A methionine lay amid the helical surface that this 64-residue minibinder was designed to cover, flanked by an alanine, a tyrosine and a leucine. The target was a HepT-like domain-containing protein from Syntrophorhabdus sp. PtaB.Bin047. Every structure and outcome here was computed, and none was measured in a lab.

Target sequence: MLAPSLDVQIELDRIQKECEKLRRSHELFLAETNTETKEAYGSMMALVLHGVYAGIERVLRDIVRYFDGQLPVGSDWHAKLLVRACNPNPGVREAVISERTAAELGNLRSFSRLVESIYQSSLDFNRVSSMSERALNVVPAVINEIEGFTQSKHGPDL

Starting design: MITFEEIEEKLKSIKTDEEKLKYLSENIDKLPQRKRVGVIPIALKYMEPASVKKVIDLVLEKLQ

The methionine was target M44, and the binder faced it with its third and fourth helices.

The first round made P49L and K53R in helix 4, and relative to the starting design, predicted binding improved. Neither original residue had kept a steady contact. Binder L49 now grazed target L47, while R53 formed a salt bridge with target E18 and a hydrogen bond to the L47 backbone. Arginine offers more reach and more hydrogen-bond donors than lysine, and replacing proline may have steadied the helix, but the two effects could not be separated. Both changes entered the running best.

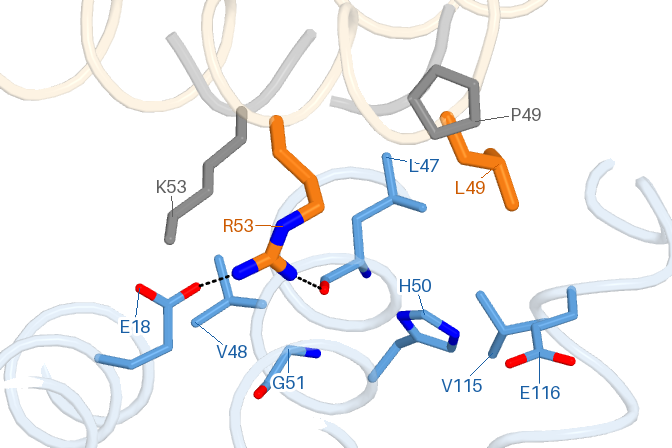
K53R and P49L near target E18, L47 and H50, with old side chains gray, new ones orange and target residues blue. Throughout, dashed lines are the polar contacts of just the one model drawn; only those that persist from model to model count as bonds in the text.

Introducing L60R and Q64F was predicted to lower binding sharply. Binder L60 had rested against target M44, K21 and R24, and Q64, at the end of the chain, had only brushed R24. The variant could not be placed on the target with confidence. An arginine beside two positive side chains was a plausible cause, though the phenylalanine may have contributed.

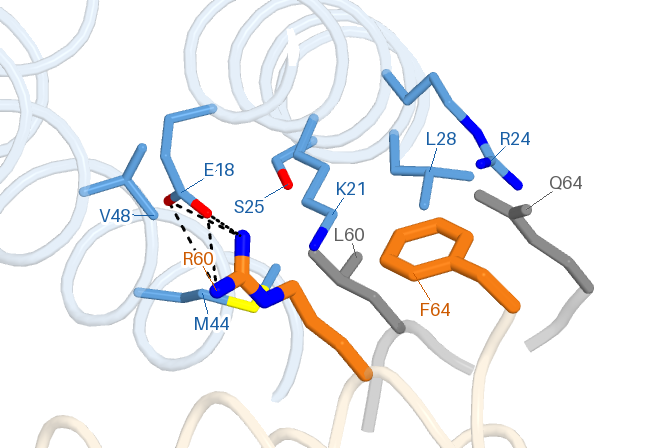
L60R and Q64F with target K21, R24, L28 and M44.

The next round tried V37A with L63V, and modelled binding dropped. Binder V37, in helix 3, had nestled against target A40, Y41 and M44, whereas alanine reached only Y41. In the tail, L63 had lightly touched target L28 and Y41, and valine lay against L28 and made a backbone hydrogen bond to R24. Lost packing at position 37 may have outweighed those gains, but neither change was made alone.

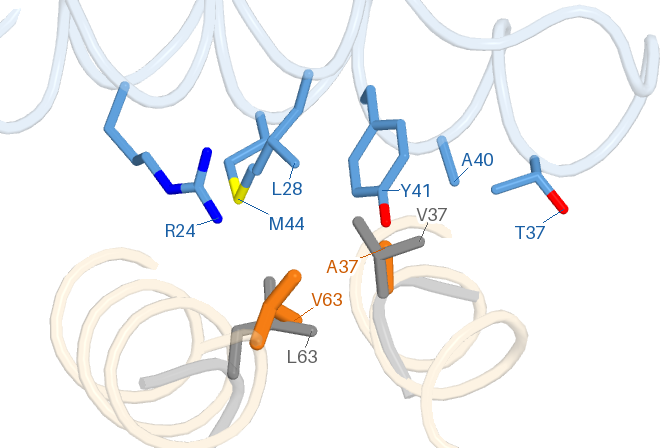
V37A and L63V with target R24, L28, A40, Y41 and M44.

The D57E variant was expected to bind less tightly than the running best. Binder D57, in helix 4, had formed a salt bridge with target K21. Glutamate kept the bridge and also leaned against the lysine, so the contacts did not explain the decline. The longer side chain may have paid more in lost flexibility to make the same pairing.

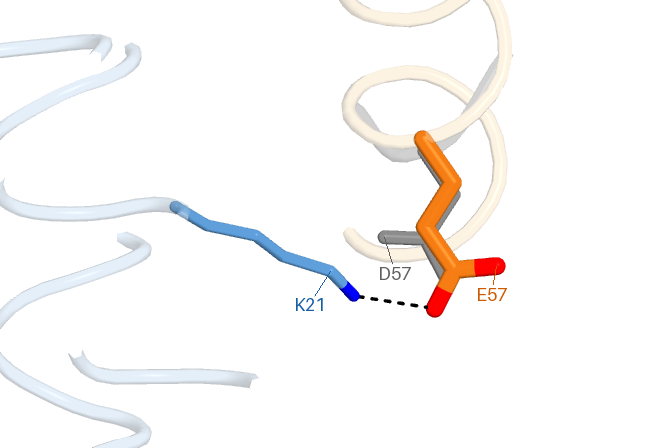
D57E beside target K21.

With V37E and D57W, predicted binding deteriorated badly. No reliable bound arrangement emerged. Glutamate brought a charge to the nonpolar patch of target A40, Y41 and M44, and tryptophan removed the acid that had paired with target K21. Either could have been enough.

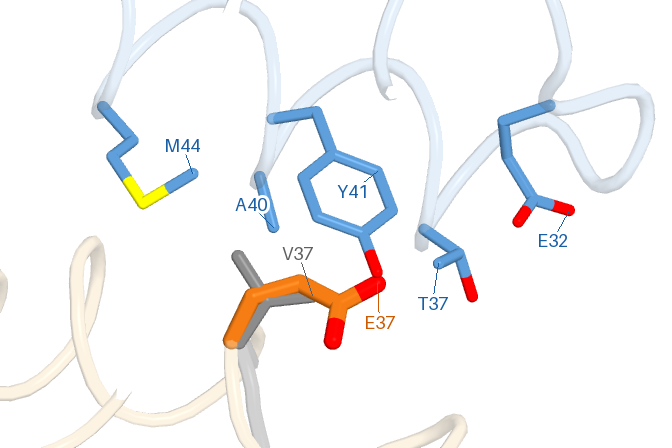
V37E, with the variant laid onto the earlier design's pose, near target A40, Y41 and M44.

Introducing R34Q left predicted binding about where it was. Binder R34, in helix 3, had formed a salt bridge with target E32 in the starting design, but in the running best it merely skimmed target T37, as did glutamine. The charge at this edge of the interface appeared to matter little. The running best kept R34.

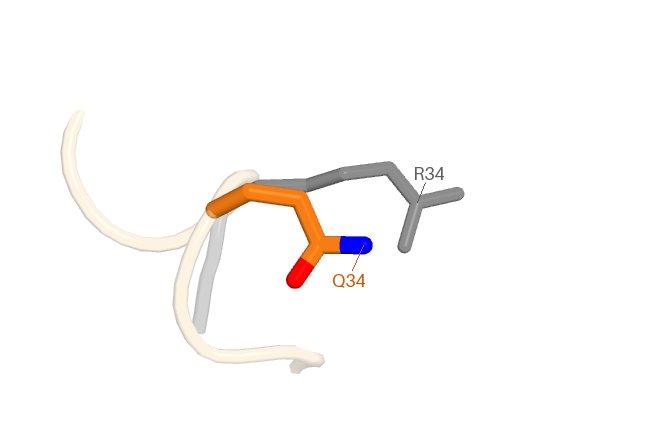
R34Q, with no target residue close enough to be drawn.

L60K was tried next, and binding fell steeply in the model. The leucine's packing against target K21, R24 and M44 gave way to an uncertain placement of the whole binder. Lysine and arginine have hydrocarbon stems that a leucine can lie against without meeting any repulsion. A lysine in its place probably both fitted that surface poorly and repelled the charged tips.

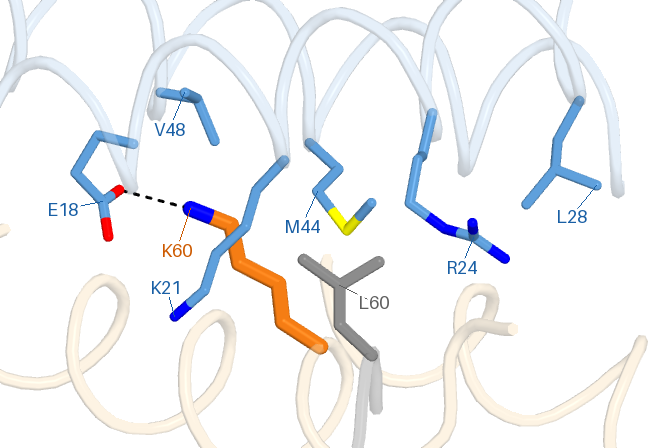
L60K among target K21, R24, M44 and V48.

The V37L variant was predicted to bind far less tightly than the running best. Its position on the target was unresolved, although leucine is as nonpolar as the valine it replaced. The space against target A40, Y41 and M44 seemed to select for shape as well, suiting a short side chain that branches close to the backbone.

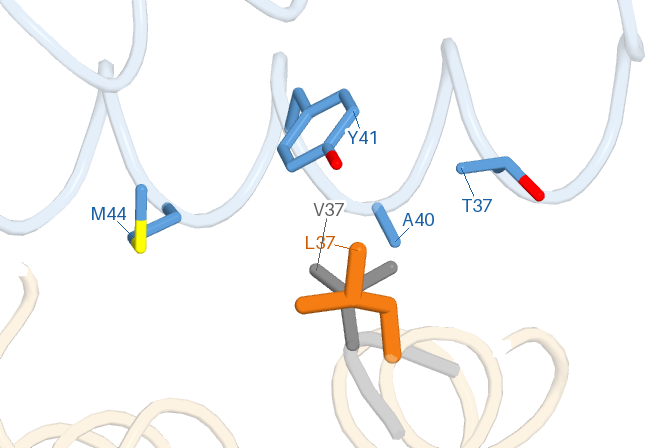
V37L facing target T37, A40, Y41 and M44.

For R53I, computed binding deteriorated greatly relative to the running best. Isoleucine packed against target L47 but could make neither the salt bridge to E18 nor the hydrogen bond to the L47 backbone. Nonpolar contact was apparently a poor substitute, which suggested that the arginine had contributed to the gain in the first round.

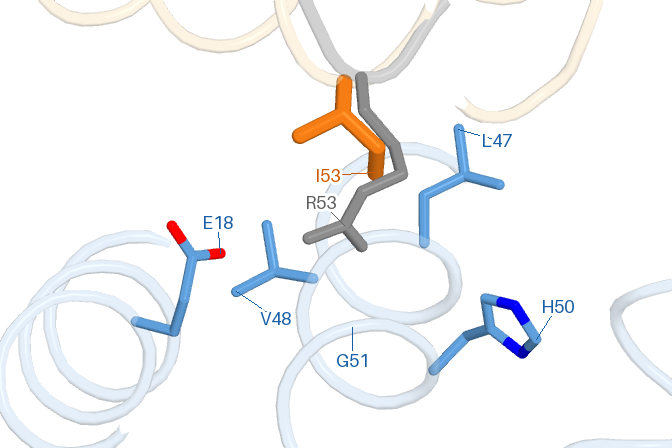
R53I near target E18, L47 and H50.

Introducing L49K and I56F was expected to lower binding severely. Binder L49 had made only glancing contact with target L47, while I56, in helix 4, had sat against M44, L47 and V48. The variant yielded no trustworthy complex. A rigid ring could have crowded that central patch, though the new charge at position 49 could not be excluded as the cause.

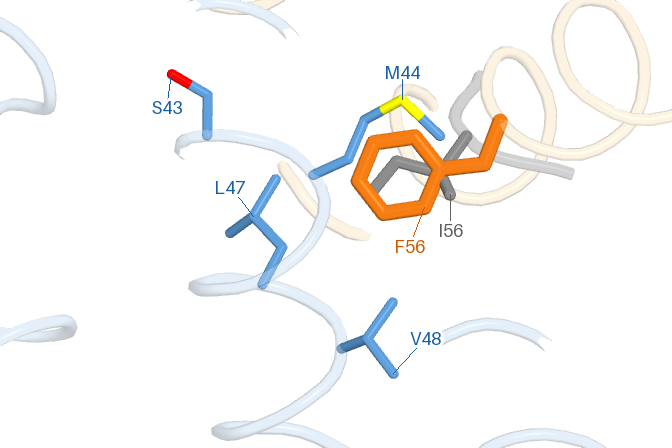
I56F against target M44, L47 and V48.

V37R and R53M were tried together, and modelled binding dropped far below the running best. No dependable binding position was found. Arginine put a long, charged side chain where valine had met target A40, Y41 and M44, and methionine lacked the polar end that had engaged target E18 and the L47 backbone. Both positions had already proved sensitive to single changes.

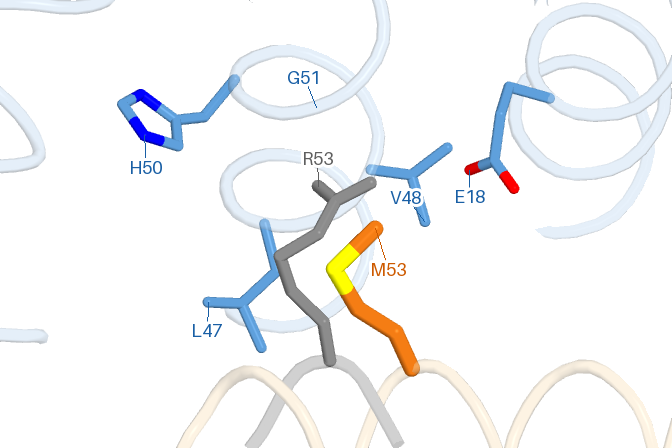
R53M near target E18, L47 and H50.

The I40A variant was expected to bind much less tightly than the running best. Binder I40, in helix 3, had pressed against target S43, and alanine held no lasting contact. Elsewhere, binder L63 settled onto target Y41, and binder D57 came close to the like charge of target E18. These shifts suggested that the isoleucine's bulk helped set how the binder sat.

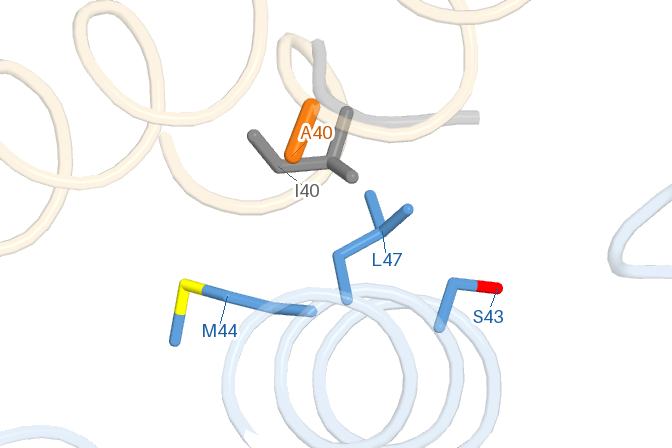
I40A with target S43, M44 and L47.

With L63I, predicted binding improved on the running best. Leucine in the binder's tail had made only faint contact with target L28 and Y41, whereas isoleucine packed against Y41. Moving the branch nearer the backbone seemed to present a better surface to the aromatic ring. The change was carried forward.

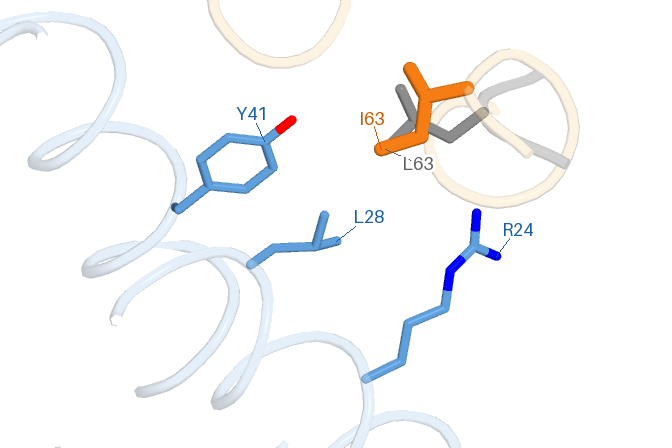
L63I near target R24, L28 and Y41.

Introducing L44I raised predicted binding. Binder L44, in helix 3, had lain against target L47 and the loop residue Y119. Isoleucine kept both, added packing against target Q120 and gained a backbone hydrogen bond to it. The different branching may have let the helix sit more closely against the loop. I44 joined the running best.

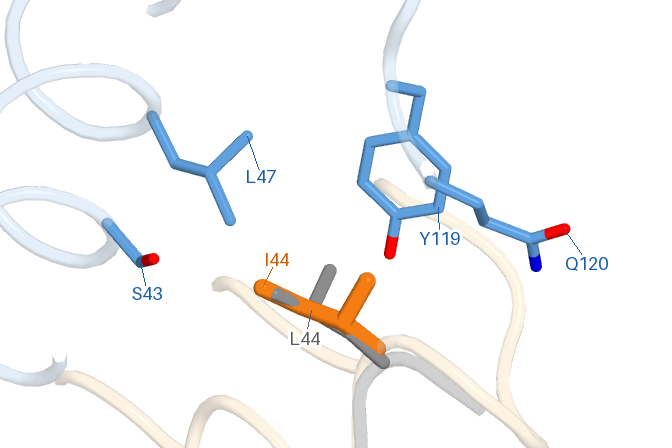
L44I with target S43, L47, Y119 and Q120.

L60E was tried, and binding dropped heavily in the model. Glutamate still lay against target K21 and M44, and it traded the leucine's packing and backbone hydrogen bond at R24 for a salt bridge. The rest of the interface shifted: binder V37 lost target M44, binder I63 lost target Y41, and binder D57 approached the like-charged target E18. New packing of binder L49 on target H50 and binder R53 on target L47 did not compensate. With both signs of charge faring poorly, position 60 appeared to need a nonpolar side chain despite its basic neighbors.

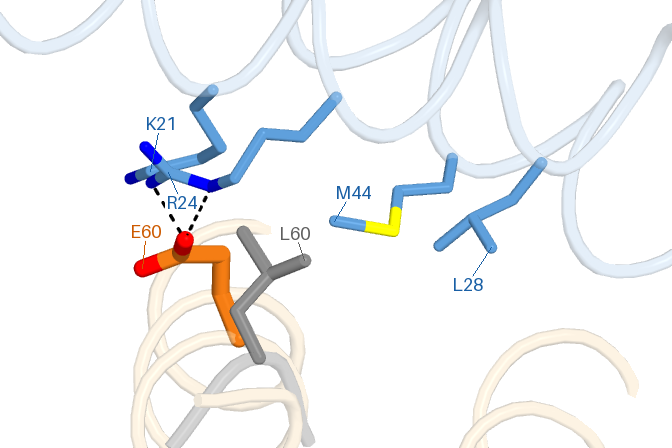
L60E among target K21, R24, L28 and M44.

The I63R variant was predicted to bind far more weakly than the running best. Isoleucine's packing against target Y41 disappeared, and arginine found no stable partner. Although it lay in the tail, this position seemed to provide a useful nonpolar anchor.

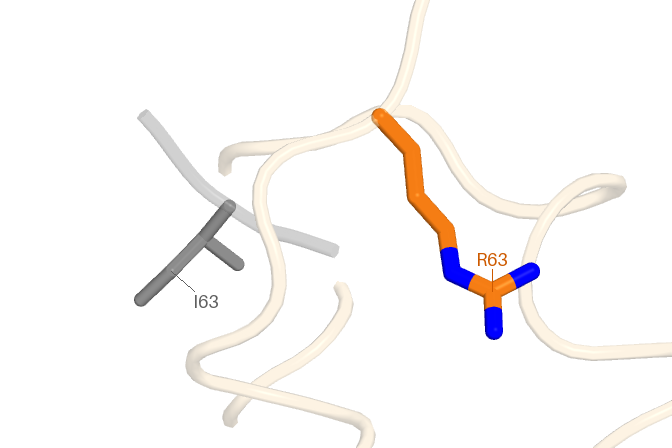
I63R, with the old binder laid onto the new pose and no target residue close enough to be drawn.

The best design overall carried L44I, P49L, K53R and L63I. It was predicted to bind far better than the start, with a confidently modelled interface.

Final design: MITFEEIEEKLKSIKTDEEKLKYLSENIDKLPQRKRVGVIPIAIKYMELASVRKVIDLVLEKIQ

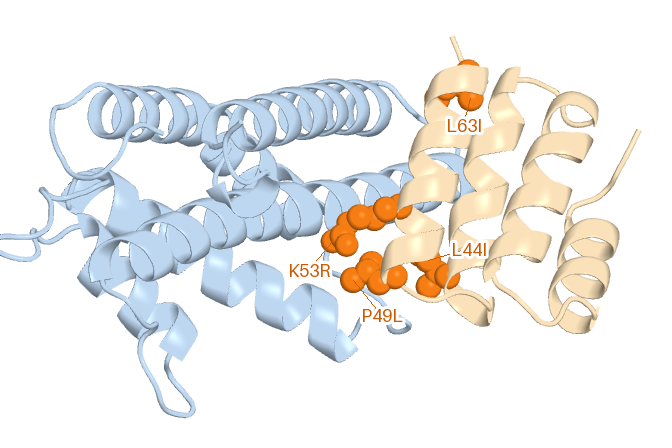
The final complex, with the target pale blue, the binder pale orange and the side chains that differ from the start as orange spheres.

The predictions favored a closely fitted nonpolar core around target M44. On binder helix 3, this meant valine at 37 against target A40, Y41 and M44, isoleucine at 40 against M44, and isoleucine at 44 against L47, Y119 and Q120. On helix 4, binder L49 and V52 covered target L47, I56 met M44, L47 and V48, and L60 lay across M44, K21 and R24. Isoleucine at 63 extended the packing to target Y41.

At the rim, the predictions favored a short acid at binder position 57 for target K21 and an arginine at 53, whose partner in the final model was target H50 in place of E18 and the L47 backbone. Position 34 tolerated glutamine. They disfavored charge at 60 or 63, a nonpolar residue at 53, trimming 40 to alanine and enlarging 37 even to leucine. Charge or a smaller residue at 37 and rings at 56 or 57 also looked unpromising, though these appeared only in paired changes. Throughout the core, side-chain shape mattered to the predictions, down to the difference between leucine and isoleucine.